The binder covers a mostly helical surface of a MarR family transcriptional regulator from Staphylococcus. A stretch near the end of the target chain presents both polar and hydrophobic side chains, and beside it lies a cluster of acidic residues from earlier in the chain. The binder, a 66-residue minibinder, meets this surface with two helices and the loop between them.

Target sequence: MNEKEFEYRDIKFIGKLSSKIYRRGNIYITEKLKPYGINYIQMMCLVALYIEDGIRQEEIVEDIGIDKASVTRAIKSLEDNAYLTRTRNESDKRAFNLYLTDKAMEFKEISWKFLSEWELMISEGIDDKDKAIAFNVLNQMSINADKYYKDEN

Starting binder: RRLRPLTDADARRFRRRLRASFRAIARAAESGSMTPEEAEALRERTYNNMRRSAREMFGPDSRALQ

Predicted complex (target, then binder):
Amino acid sequence: MNEKEFEYRDIKFIGKLSSKIYRRGNIYITEKLKPYGINYIQMMCLVALYIEDGIRQEEIVEDIGIDKASVTRAIKSLEDNAYLTRTRNESDKRAFNLYLTDKAMEFKEISWKFLSEWELMISEGIDDKDKAIAFNVLNQMSINADKYYKDEN
Amino acid sequence: RRLRPLTDADARRFRRRLRASFRAIARAAESGSMTPEEAEALRERTYNNMRRSAREMFGPDSRALQ
């Protein structure tokens, strides 16, 4: 018979660590973005499109995992400021595909620089093997979070 | 528990996540911090975990990672 003692100091809360990394990164990136007039959510939307241009707005909502209203407002603002355009989906006329503009492409290298700088800062003293393992584990945890997320409530 | 239909968007998202993980593994292998055997083992584990998640979300015959 196994007995298990409950001590909060013995429990590793991944969520506490990930939340702190996110909050500190948000502050850093937001400060870097200030001269460009782009907020953090808008930056995340652009990153999704830099990775795969032409995706639908709902794909960005699913990718970021932030509330739909906030993503919708960010997309509208980016469109109004000529960072992206919408075109009607050819196979589903009810949907729109989002495309980066030349203005967004001019910003791509700078955005990559800011994100890479933060990545290097938090990865100080961590070799590539440990980084790859951490990335894969976090990637799977993100998928698990999607699996148990219920939008219908 | 009800399964939801696999959409083309779901399939693209899973494939993007798998490719991103494989790129991170490739970088570690190229830098010499990970042996070819370790890299292959990690790729296989990553694929199997994502495939299992897709089957749990979309059904056992899901082709999300095909």

All structures and outcomes here are computed, and none is a laboratory measurement. Each step makes one or more swaps in the binder and is compared with the template, the best design up to that point.

The first step is R1W/S53V. R1, at the binder's tip, has no lasting contact, while S53 in the second helix hydrogen bonds to the target's Q140. Following these swaps, the binder is predicted to bind less tightly, and the template stays. W1 finds no partner, and V53 lies against the target's I143, N144 and K147. That nonpolar contact may be a poor trade for the hydrogen bond, though neither swap is tested alone.

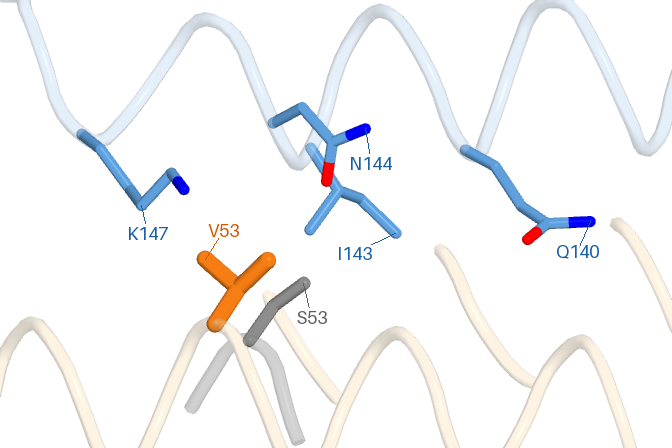
S53V near the target's Q140, I143, N144 and K147, with the old side chain gray, the new one orange and target residues blue. In every panel, a dashed line is a polar contact in that particular model; some don't hold up in repeat predictions, and the text doesn't count them.

N49D alters a second-helix residue that only grazes the target's Q140. According to the prediction, this variant binds better, and it becomes the template. D49 grazes Q140 just as the asparagine does, so the contacts do not explain the gain.

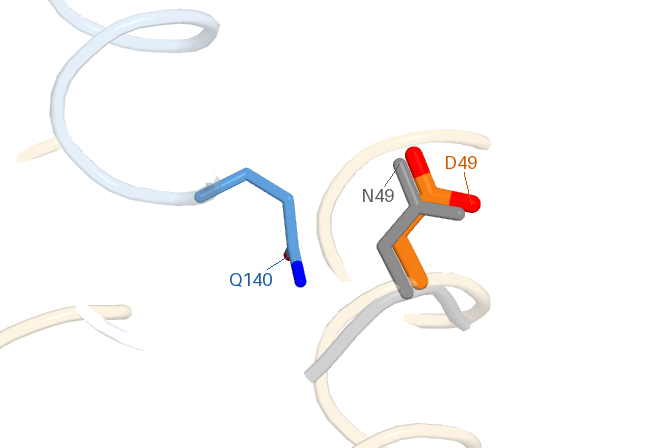
N49D beside the target's Q140.

L42F/T46V changes two more second-helix residues: L42 brushes the target's I133 and N136, and T46 brushes N136. In the model the pair helps binding, and both swaps are kept. F42 rests on the target's A132, I133 and N136, and V46 on N136, although the binder's A24 loses touch with the target's F135. The aromatic ring and the more hydrophobic valine probably fill a loose seam, but their shares cannot be separated.

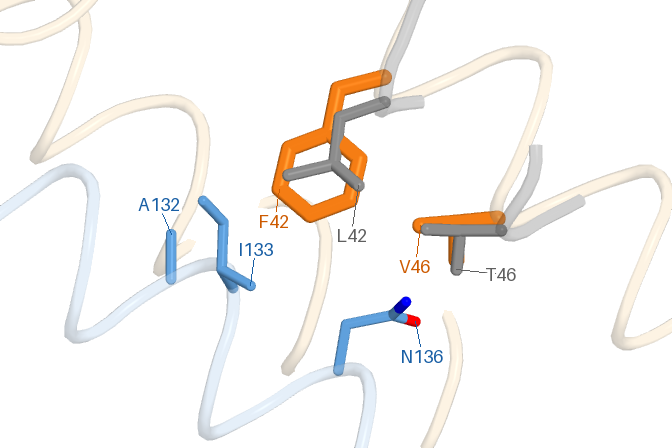
L42F and T46V with the target's A132, I133 and N136.

A20F/M57D replaces A20, which sits against the target's F135 from the first helix, and M57, which lies along the target's D146 and K147 from the second. Predicted binding strength shrinks, and the pair is dropped. F20 reaches the target's I51 as well as F135, but D57 hardly meets K147. The binder's F14 also leaves the target's I143, and its R17 and S21 lose hydrogen bonds to N139. The ring may prop the first helix away, or the methionine's nonpolar cover may be missed.

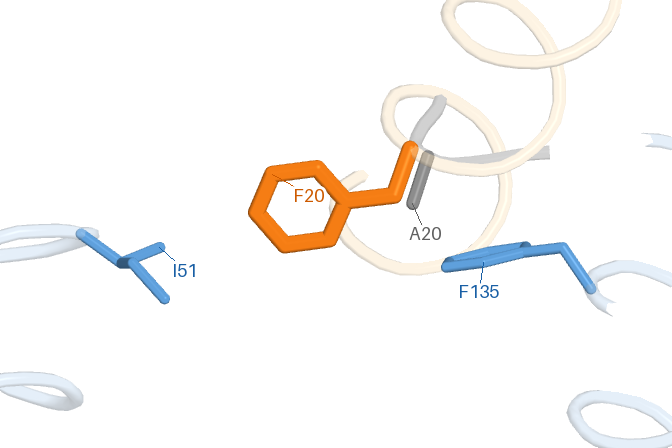
A20F with the target's I51 and F135.

In R4K/R12E, R4 of the opening loop skims the target's E62, and R12 of the first helix forms salt bridges with the target's E52 and E59. With these swaps the binder is expected to bind far less tightly, so the template holds. K4 only skims the target's D151, and E12 sits close to E52. The binder's R16 picks up E59, but placing a negative charge in an acidic patch is the likely cost.

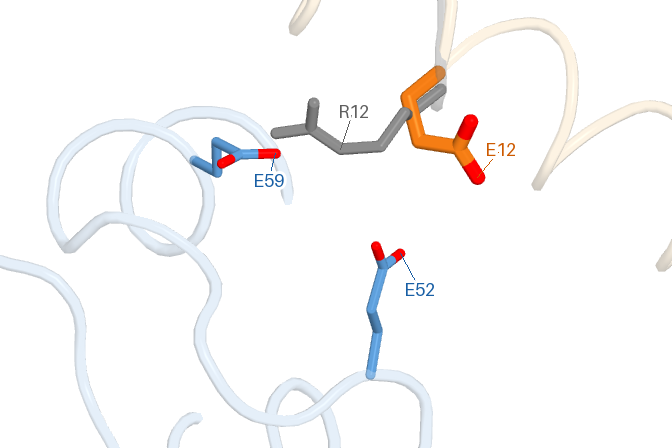
R12E with the target's E52 and E59.

R1V/S21G changes the unengaged R1 and the first helix's S21, which touches the target's F135 and hydrogen bonds to N139. The prediction has this variant binding far better, and it becomes the template. V1 settles on the target's K147 and Y148, the backbone of G21 hydrogen bonds to the target's N136, and the binder's A24 regains F135. Removing the side chain plausibly lets the helix sit closer, though the new contact at the tip may also contribute.

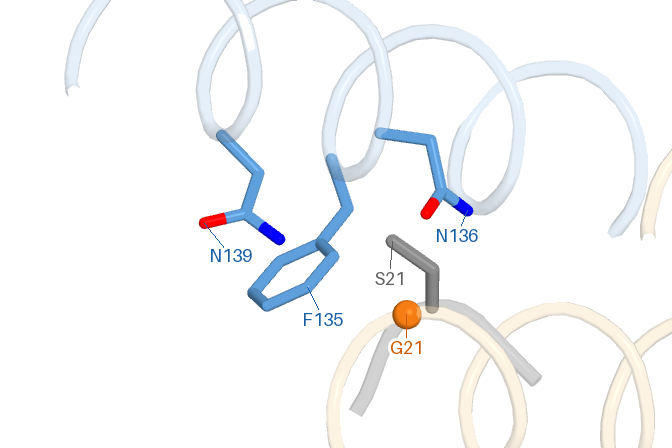
S21G with the target's F135, N136 and N139.

A28R replaces a small residue late in the first helix that rests against the target's D128. The swap hurts computed binding severely and is discarded. The model cannot place this variant with confidence, so its contacts are unknown. An arginine might seem a natural partner for aspartate, but there is probably too little room for it.

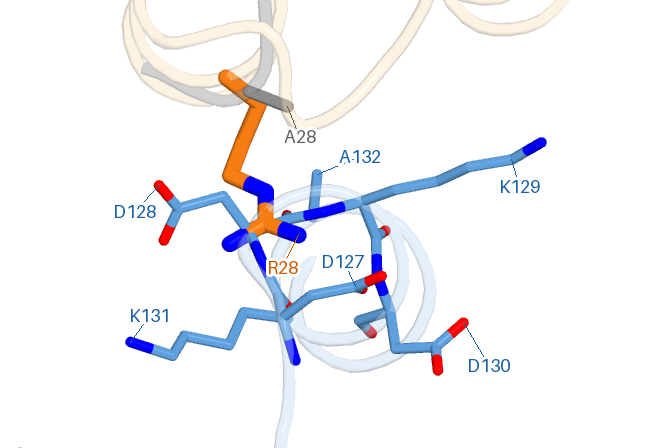
A28R, laid onto the earlier design's pose, with the target's D127, D128, K129, D130, K131 and A132.

R12H/G21L alters R12, salt-bridged to the target's E52 and E59, and G21, whose backbone bonds to N136. For this variant predicted binding weakens, and the template stays. H12 has no stable partner. L21 contacts the target's F135 and N136, while the binder's R17 loses its hold on the target's I143 and D146. Lost charge pairing and a leucine wedged under the helix could each be responsible.

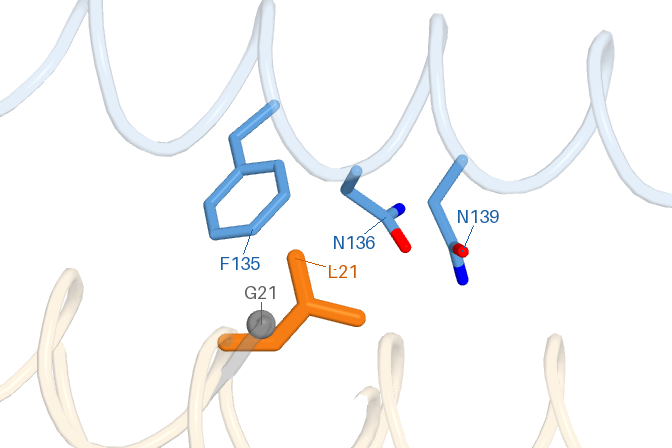
G21L with the target's F135, N136 and N139.

R17K changes a well-connected residue of the first helix: R17 lies on the target's N139 and I143, hydrogen bonds to N139 and S142, and forms a salt bridge with D146. After the swap, the binder is predicted to bind about as tightly as the template, which is retained. K17 keeps all of this but the salt bridge, which the binder's R13 takes over. The binder's R12 lets go of the target's E52 while R16 gains E59, suggesting that neighboring arginines can cover for one another.

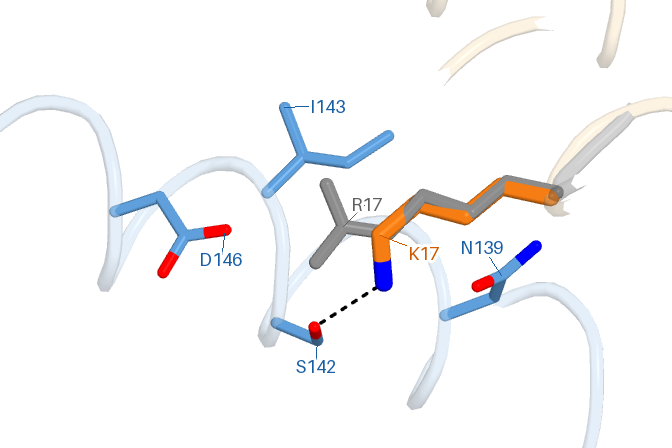
R17K with the target's N139, S142, I143 and D146.

R13Q/M34R swaps R13, in light contact with the target's E62 and D146, and M34, which leans on the target's K129 from the connecting loop. According to the prediction, this variant binds far worse, and it is set aside. No reliable arrangement of the complex emerges. An arginine beside K129 could be repelled, and glutamine removes a positive charge near acidic residues, but both explanations are conjecture.

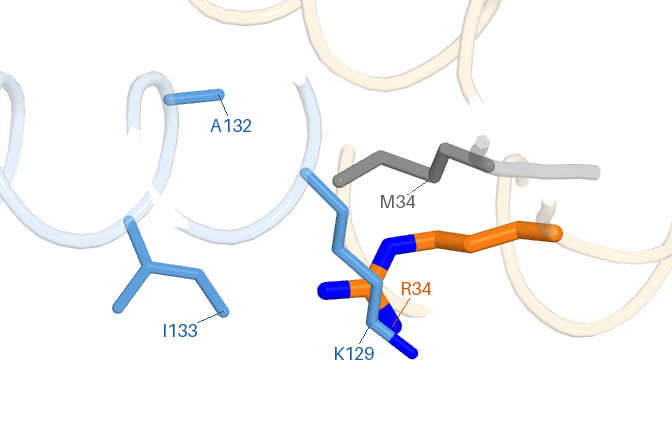
M34R, laid onto the earlier design's pose, with the target's K129, A132 and I133.

S33A removes a hydroxyl from the connecting loop, where S33 touches the target's K129 and hydrogen bonds to its backbone. In the model this neither helps nor hurts binding appreciably, and the template is unchanged. A33 nestles against the target's D128 and K129, so a close fit seems able to stand in for the hydrogen bond.

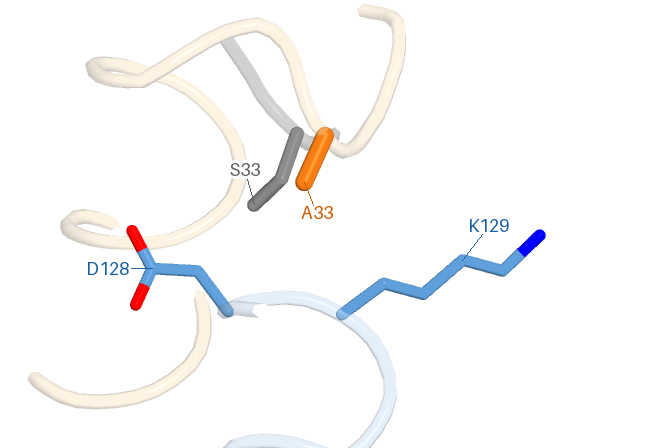
S33A with the target's D128 and K129.

R17K/S33A combines the swap facing the target's N139, S142, I143 and D146 with the one facing K129. Predicted binding strength persists at about the same level, and the pair is not adopted. K17 keeps the hydrogen bonds and the I143 contact, A33 meets D128 and K129, and the binder's R13 again takes D146. The two sites appear to tolerate change together as they do separately.

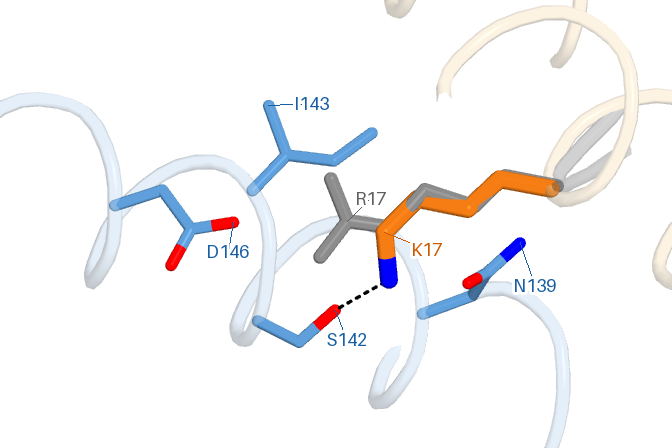
R17K, from the R17K/S33A variant, with the target's N139, S142, I143 and D146.

A29L/R51M changes one residue in each helix, neither in sustained contact with the target. Following these swaps, binding is expected to be about as tight as before, and the template stays. L29 and M51 also remain clear of the target, which probably explains the indifference despite small shifts in the contacts of the binder's R4 and R13.

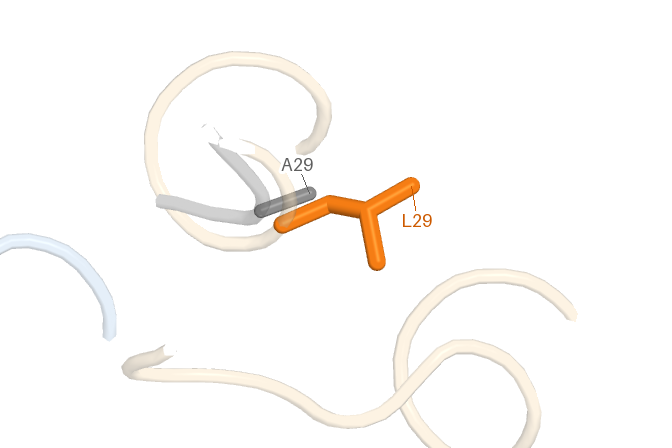
A29L, with no target residue close enough to be drawn.

D49M replaces the aspartate at the fringe of the target's Q140. The prediction shows no real difference in binding, so D49 remains. M49 makes fuller contact with Q140, and the binder's R16 meets the target's I51. Since an uncharged side chain does as well, the aspartate's earlier advantage need not come from its charge.

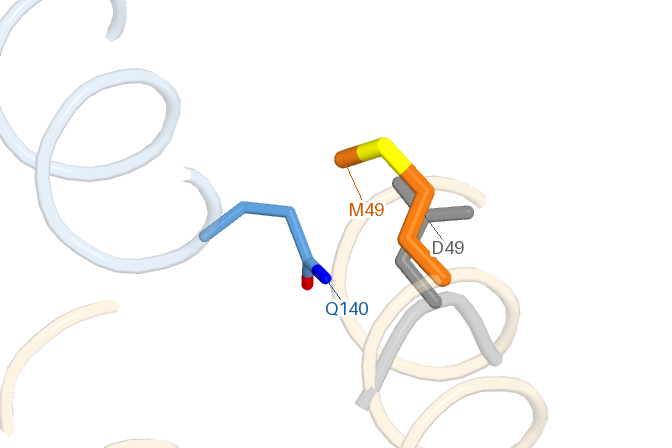
D49M beside the target's Q140.

V1M/R17L replaces V1, on the target's K147 and Y148, and R17, with its contacts to N139, S142, I143 and D146. Together they leave modelled binding about the same and are not kept. M1 touches only K147. L17 still covers N139 and I143 but makes no polar bonds, while the binder's R13 and R4 pair with the target's D146 and E62. The nonpolar stem of residue 17 may therefore matter more than its charged tip.

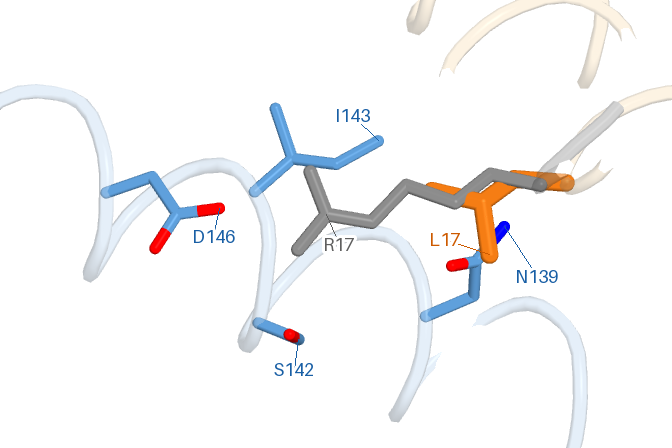
R17L with the target's N139, S142, I143 and D146.

R16L/E56K alters two salt bridges, from the first helix's R16 to the target's E52 and from the second helix's E56 to the target's K147. Computed binding strength shrinks, and the template holds. L16 finds the target's I51, but K56 puts a positive charge beside K147, and the binder's F14 slips off I143. The new hydrophobic contact probably cannot repay the lost charge pairs.

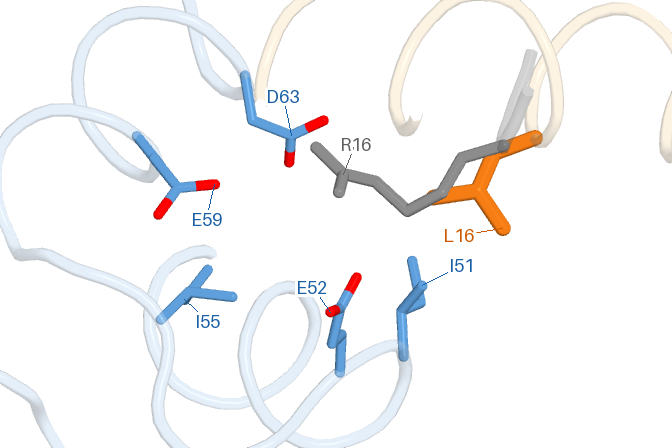
R16L with the target's I51, E52, I55, E59 and D63.

R12E/E56L changes R12, paired with the target's E52 and E59, and E56, paired with K147. This binder is predicted to bind far less tightly and is rejected. E12 again sits near E52, and L56 scarcely reaches K147. Both variants carrying R12E fall steeply, which points to repulsion at the acidic patch, though the swap is never made alone.

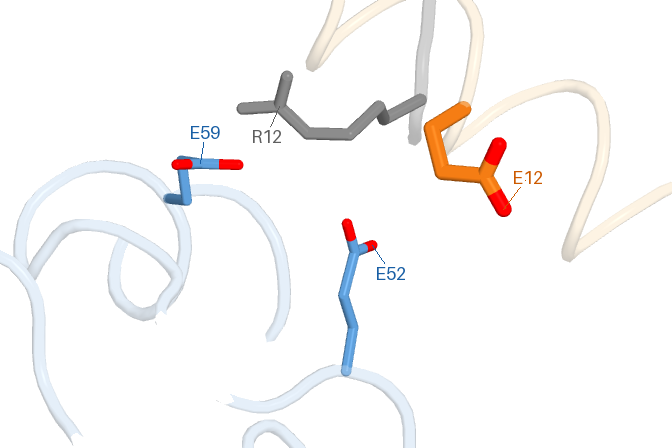
R12E, from the R12E/E56L variant, with the target's E52 and E59.

G21S/D49N restores two starting residues, replacing G21, backbone-bonded to the target's N136, and D49, at the edge of Q140. According to the prediction, the variant binds far worse, so the template stays. S21 hydrogen bonds to the target's N139 in place of the N136 link, and N49 still grazes Q140. The result fits a preference for glycine at 21, but undoing N49D probably accounts for some of the loss.

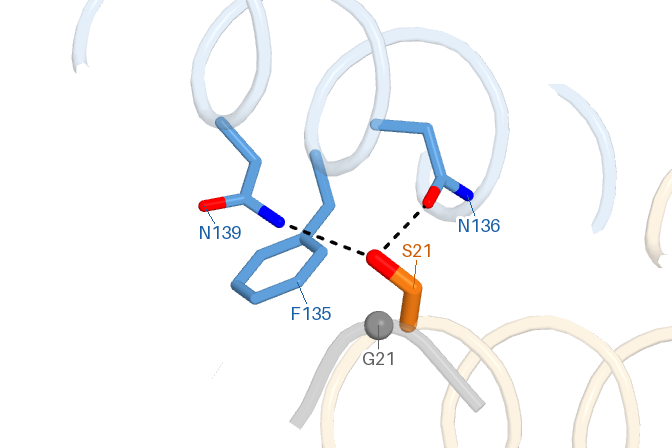
G21S with the target's F135, N136 and N139.

R17K/A29L pairs the swap facing the target's N139, S142, I143 and D146 with one at a position that has no target partner. Modelled binding is neither helped nor hurt, and the template is kept. K17 holds every contact except D146, which passes to the binder's R13, and L29 stays off the interface. The same compensation seems to be at work.

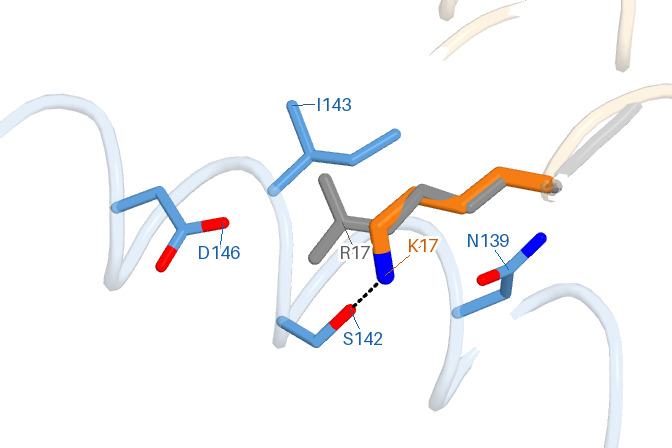
R17K, from the R17K/A29L variant, with the target's N139, S142, I143 and D146.

The best design overall carries R1V/S21G/L42F/T46V/N49D. It is predicted to bind far better than the starting binder, and its interface is modelled with confidence.

Final binder: VRLRPLTDADARRFRRRLRAGFRAIARAAESGSMTPEEAEAFRERVYNDMRRSAREMFGPDSRALQ

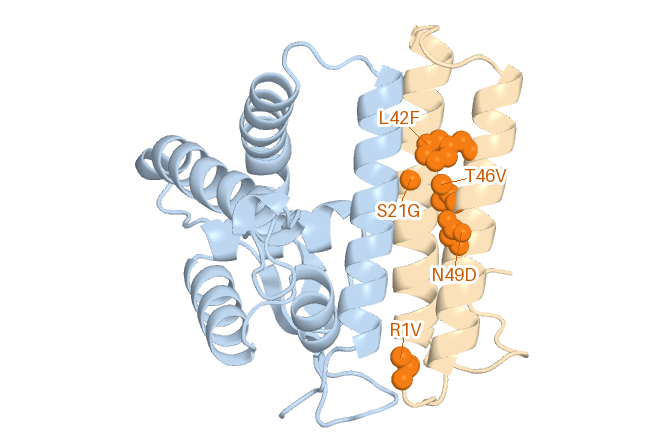
The whole final complex, with the target pale blue, the binder pale orange and the side chains that differ from the start as orange spheres.

On this target, the predictions favor a first helix that lies close along D128, A132, F135 and N136, using small binder residues: A20, G21, A24 and A28. From the second helix they favor nonpolar cover, with F42 and V46 over the target's A132, I133 and N136, and M50 and M57 over I143 and K147. The binder's F14 adds to the cover of I143, V1 reaches K147 and Y148, and S53 supplies a hydrogen bond to Q140. Charges are best matched at the edges, with the binder's R12 and R16 facing the target's E52 and E59, and its E38 and E56 facing K129 and K147.

There is latitude at binder position 17 (arginine, lysine or leucine, with R13 nearby), at 33 (serine or alanine), at 49 (aspartate or methionine, in preference to asparagine), and at the noncontacting 29 and 51. The predictions argue most directly against arginine at 28 and glutamate at 12. On the weaker evidence of paired swaps, they also disfavor added bulk at 20 or 21, a positive charge at 34 or 56, and giving up S53 or M57.